The target was an NlpC/P60 domain-containing protein from Bacillaceae.

Target sequence: MGGSTPAAFGGSGYLNYVFNNVGISIPRTISSIWNATKPVSTPQVGDIVFFNTSSGPSHAGIYLGNNQFIHSGSSTGVTISDMNVSSWTTRYIGARTAL

Starting nanobody, numbered sequentially along the chain: EVQLVESGGGLVQAGGSLGLSCSASGLTFSESTFGWYRQAPGKQREFVARILDSGTTTYADTVKGRFTISRDNAKNTVYLQMNSLKPEDTAVYYCSSLDSFGKEYWGQGTLVTVSS

The structures and the effect of every substitution were inferred by computational prediction, not measured.

The first candidate combined Arg50→Ile in CDR2 with Phe101→Val in CDR3. According to the prediction, it bound far worse than the starting design, which remained the template. Arg50 had hydrogen-bonded to the backbone of target Thr90 and Tyr92 and rested against Ile93, while Phe101 had bonded through its own backbone to target Asn35. The variant could not be placed reliably on the target. Isoleucine cannot replace arginine's side-chain hydrogen bonds, a plausible cause, although the substitutions were not tested separately.

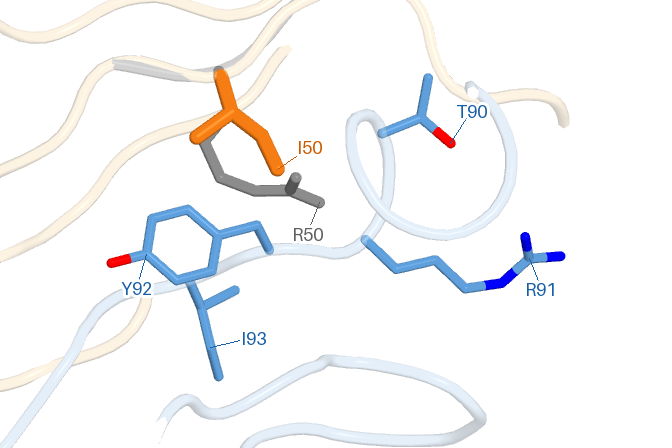
Arg50→Ile laid onto the template's pose near target Thr90, Tyr92 and Ile93, with the old side chain gray, the new one orange and target residues blue. These views use one predicted model apiece and draw its polar contacts as dashes; the discussion ignores those that don't recur across predictions.

Asp99→Thr together with Phe101→Ile made predicted binding weaker. Asp99 had only grazed target Trp34, and the bond from Phe101 to target Asn35 used backbone atoms that isoleucine also has. No dependable pose emerged, and the old contacts did not explain the loss.

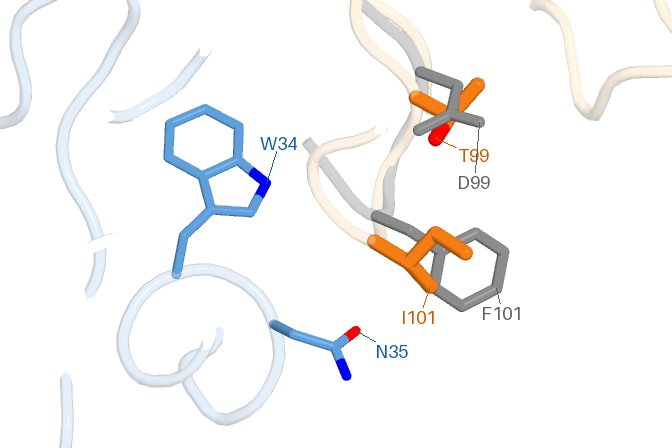
Asp99→Thr and Phe101→Ile beside target Trp34 and Asn35.

Modelled binding with Arg50→Phe alone worsened sharply, and the binder's position was again uncertain. An aromatic ring might cover target Ile93, but it cannot donate hydrogen bonds to backbone carbonyls as a guanidinium group does. Both hydrophobic replacements thus suggested that this site needed arginine's polar tip.

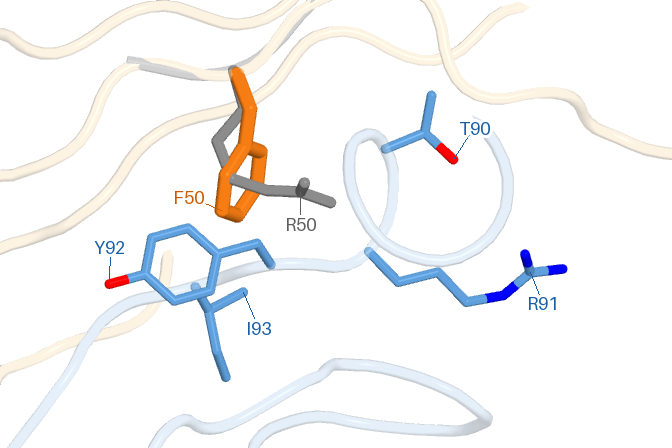
Arg50→Phe laid onto the template's pose, with target Thr90, Arg91, Tyr92 and Ile93.

Glu104→Thr in CDR3 was a large loss for predicted binding. The glutamate had hydrogen-bonded to Asn52, Ser55 and the backbone of Gly56 in a target loop. The variant had no reliable pose, but threonine, shorter and uncharged, probably could not reach the donors that the carboxylate had engaged.

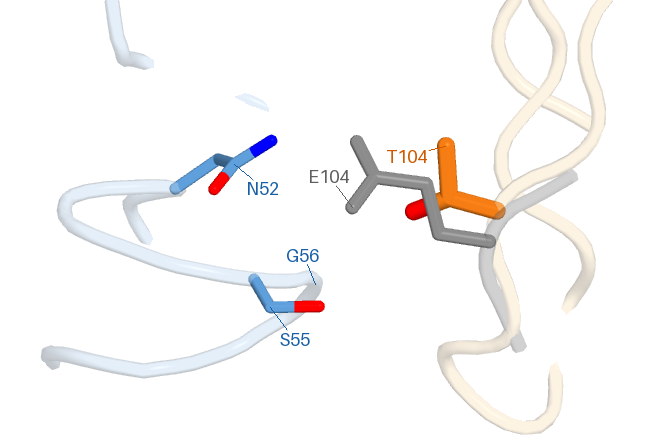
Glu104→Thr beside target Asn52, Ser55 and Gly56.

The Leu52→Trp candidate was predicted to bind far worse than the template. Leu52 of CDR2 had lain against target Ile93, a simple pairing of aliphatic side chains. The much larger indole may not have fitted there, though the modelled complex was too uncertain to show a clash.

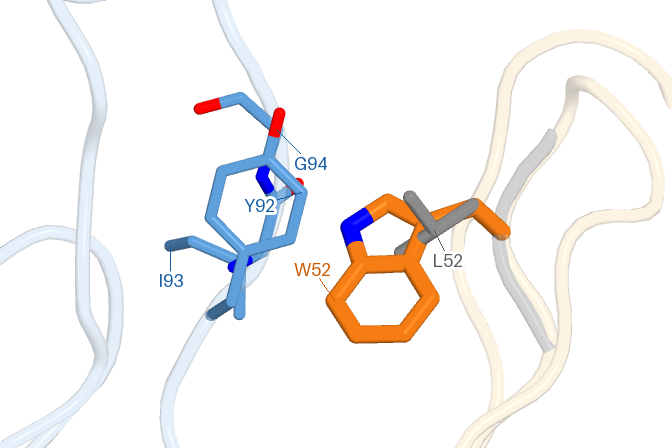
Leu52→Trp laid onto the template's pose, with target Tyr92, Ile93 and Gly94.

Asp53→Tyr with Phe101→Thr made computed binding stronger, and this candidate became the template. Asp53 in CDR2 had made no consistent contact. The tyrosine lay against target Trp34, Pro39 and Gly94 and hydrogen-bonded to the backbone of Val40 and Ala95, while the binder's neighbouring Ser54 came to rest on target Ser41. Thr101 lost the backbone bond and only brushed target Ser31, Trp34 and Asn35. Tyrosine suits a patch that mixes nonpolar rings with exposed backbone, so it was the likelier contributor, although the pairing left this unproven.

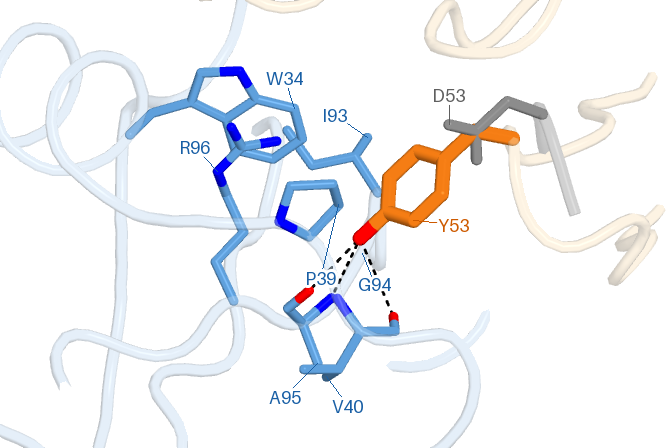
Asp53→Tyr among target Trp34, Pro39, Val40, Gly94 and Ala95.

With Thr58→Asp in CDR2, predicted binding deteriorated greatly. Thr58 had sat against Thr89 in a target helix, and the variant yielded no trustworthy pose. Aspartate lacks threonine's methyl group and carries a charge that is costly to shield from water, either of which could have spoiled a close contact.

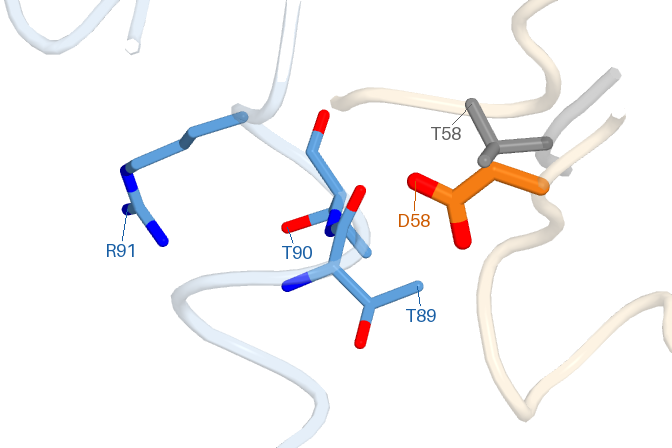
Thr58→Asp beside target Thr89, Thr90 and Arg91.

Thr33→Val in CDR1 was a large gain for modelled binding and was carried forward. Threonine had scarcely reached target Ile93, whereas valine packed against target Trp34. The side chains are nearly the same shape, so exchanging a hydroxyl for a methyl probably gave the indole a better nonpolar partner. Elsewhere, binder Glu31 met target Pro39, Asp99 formed a backbone hydrogen bond to target Trp34, and Glu104 settled against target Gly56, while framework Phe47 lost its contact with target Thr90.

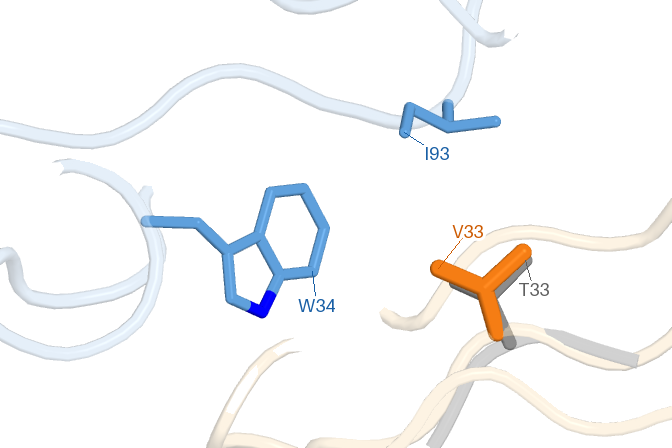
Thr33→Val beside target Trp34 and Ile93.

According to the prediction, the candidate carrying Thr101→Leu and Glu104→Ile bound worse than the new template. Leu101 made fuller contact with target Asn35, and Ile104 still lay against target Ser55 and Gly56, but without glutamate's hydrogen bonds. Binder Ser100 gained a backbone bond to target Arg96, while Val33 parted from target Trp34. Taken with Glu104→Thr, the result suggested that touching this loop was a poor substitute for hydrogen bonding to it, though Leu101 may have shared the blame.

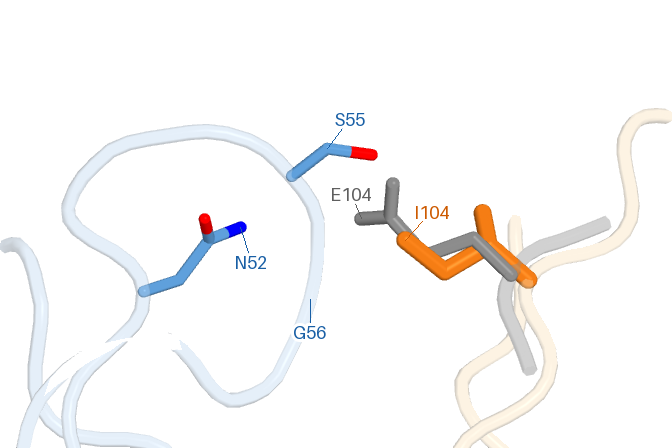
Glu104→Ile beside target Asn52, Ser55 and Gly56.

Tyr53→Asp with Ser54→Thr weakened predicted binding. In the template, Tyr53 covered target Trp34 and Pro39 and bonded to the backbone of Ala95; the restored aspartate only skimmed target Pro39 and Arg96. Thr54 kept serine's contact with target Ser41, and other contacts shifted in both directions. Removal of the ring seemed the more probable cause.

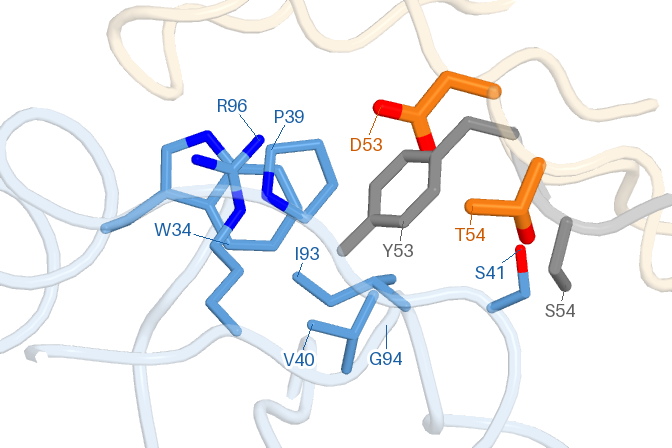
Tyr53→Asp and Ser54→Thr near target Trp34, Pro39, Ser41 and Arg96.

Leu98→Phe in CDR3 was a loss for computed binding. Leucine had nestled among target Trp34, Pro57 and Ile93. Phenylalanine retained Ile93 but traded the others for target Asn52 and Gly56, and binder Glu104 lost both its packing and its hydrogen bond at Gly56. The ring apparently fitted the hydrophobic site poorly and intruded on the polar contacts next to it.

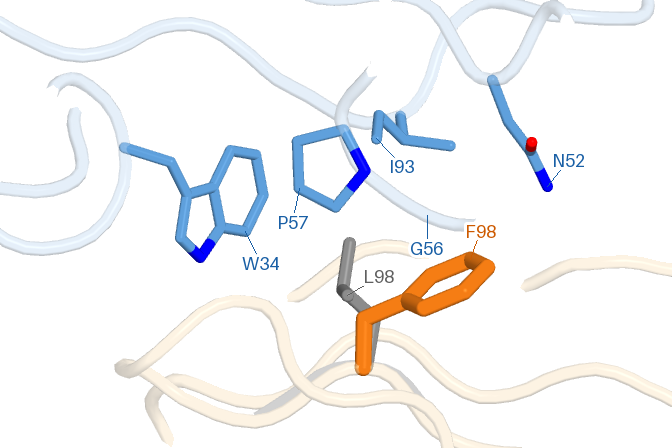
Leu98→Phe among target Trp34, Asn52, Gly56, Pro57 and Ile93.

The Leu98→Ile candidate was predicted to bind better than the template and replaced it. Isoleucine preserved the contacts with target Trp34, Pro57 and Ile93 and added Gly56, while binder Thr101 closed against target Asn35. Since leucine and isoleucine are isomers, and the larger phenylalanine had fared worse, the site seemed to reward shape rather than added bulk.

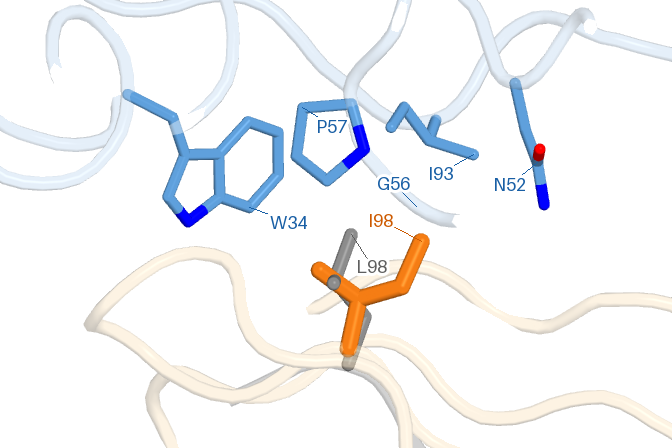
Leu98→Ile among target Trp34, Asn52, Gly56, Pro57 and Ile93.

Tyr53→Asn made modelled binding weaker. Asparagine kept only a glancing contact with target Pro39, giving up the packing on Trp34 and the bond to the Ala95 backbone. This single substitution isolated the tyrosine's contribution and suggested that a polar group was insufficient without the ring's surface and reach.

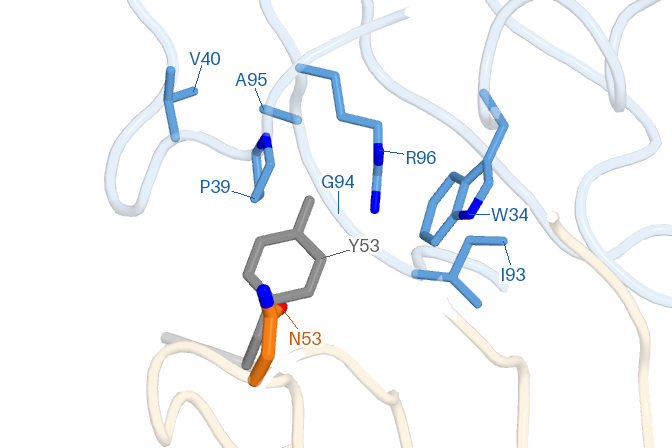
Tyr53→Asn near target Trp34, Pro39 and Ala95.

With Tyr53→Phe and Gly102→Ser, predicted binding fell steeply. Phenylalanine, lacking the hydroxyl, made no bond to target Ala95 and left Trp34 to lie along Pro39, Val40 and Ser41. Gly102 had been in marginal contact with target Trp34 and Pro57; serine pressed on both and on target Ser31, and its backbone bonded to target Asn35. Meanwhile, binder Val33 and Thr101 lost their respective contacts with Trp34 and Asn35. The missing hydroxyl, crowding by the serine, or both could have been responsible.

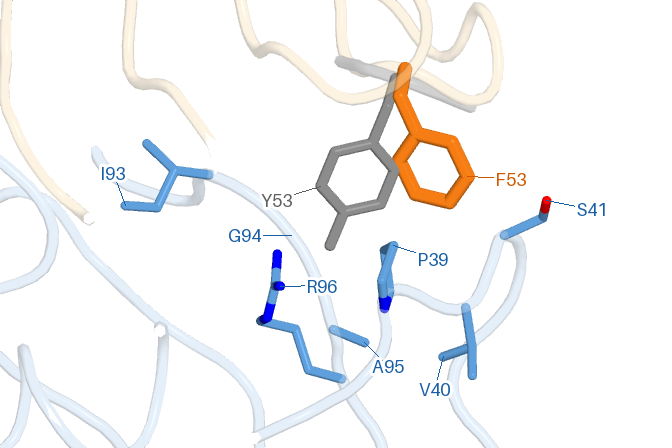
Tyr53→Phe near target Pro39, Val40, Ser41 and Ala95.

Tyr53→Val combined with Thr58→Asp was a loss for predicted binding. Valine retained target Pro39 but neither Trp34 nor the bond to Ala95. Asp58 hardly met target Thr89 and Thr90, against which threonine had packed, and binder Thr101 drew away from target Asn35. Both changes agreed with earlier results at these positions, but their shares could not be separated.

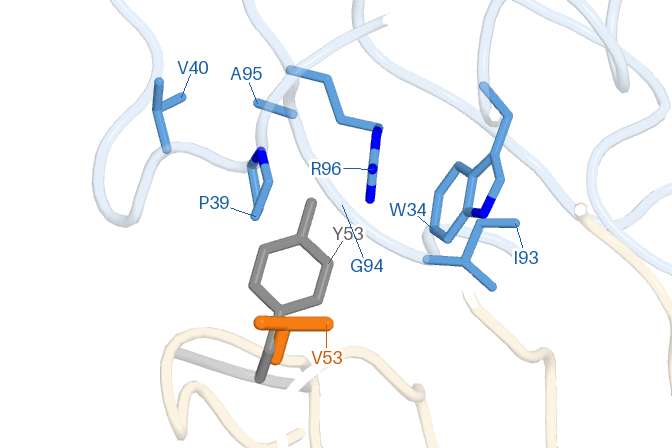
Tyr53→Val near target Trp34, Pro39 and Ala95.

According to the prediction, the candidate with Leu52→Ile and Ser100→Asp bound about as well as the template, which was retained. Ile52 lay against target Tyr92 and Ile93 just as leucine had. Asp100 kept the hydrogen bond to target Trp34, presumably because that bond came from the binder's backbone and depended little on the side chain.

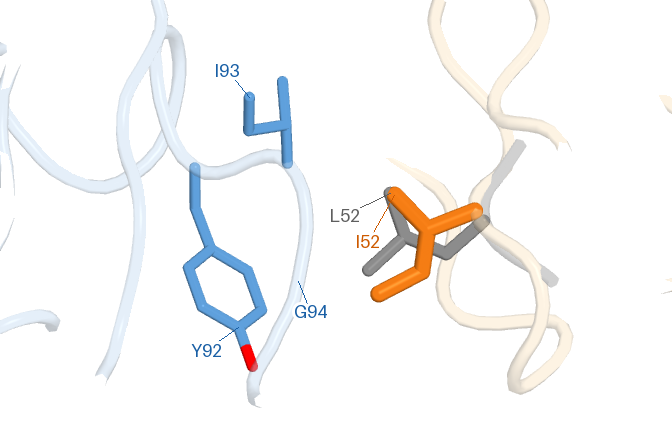
Leu52→Ile beside target Tyr92, Ile93 and Gly94.

The best design overall carried Thr33→Val, Asp53→Tyr, Leu98→Ile and Phe101→Thr. It was predicted to bind far better than the starting nanobody, with a confidently modelled interface.

Final sequence: EVQLVESGGGLVQAGGSLGLSCSASGLTFSESVFGWYRQAPGKQREFVARILYSGTTTYADTVKGRFTISRDNAKNTVYLQMNSLKPEDTAVYYCSSIDSTGKEYWGQGTLVTVSS

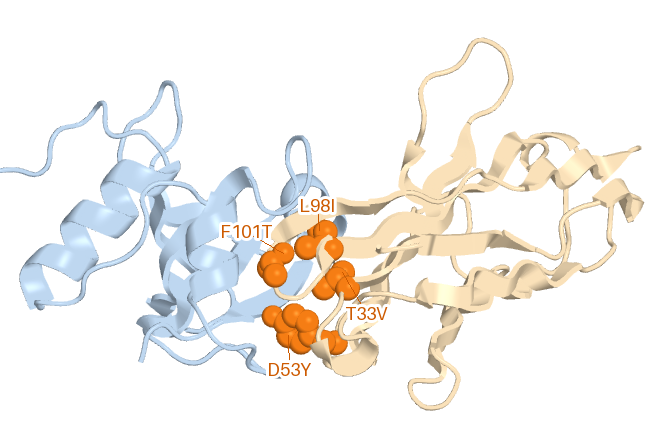
The whole final complex, with the target pale blue, the binder pale orange and the side chains that differ from the start as orange spheres.

The predictions favored a binder that covered target Trp34, Pro57 and Ile93 with moderately sized aliphatic side chains: valine at binder position 33, isoleucine at 98, and leucine or isoleucine at 52. At binder position 53 they favored tyrosine, which combined packing on target Trp34 and Pro39 with a hydrogen bond to the Ala95 backbone. Around this nonpolar centre they favored keeping Arg50 for the backbone of target Thr90, Glu104 for target Asn52 and Ser55, and Thr58 against target Thr89 and Thr90. Binder positions 99 and 100 bonded through their backbones, and 100 appeared to tolerate either serine or aspartate. The changes to avoid were aromatic bulk at 52 or 98, hydrophobic replacement of Arg50, loss of the carboxylate at 104, aspartate at 58, and small side chains at 53. Phenylalanine at 53 and serine at 102 were also disfavored, though they were tested only together.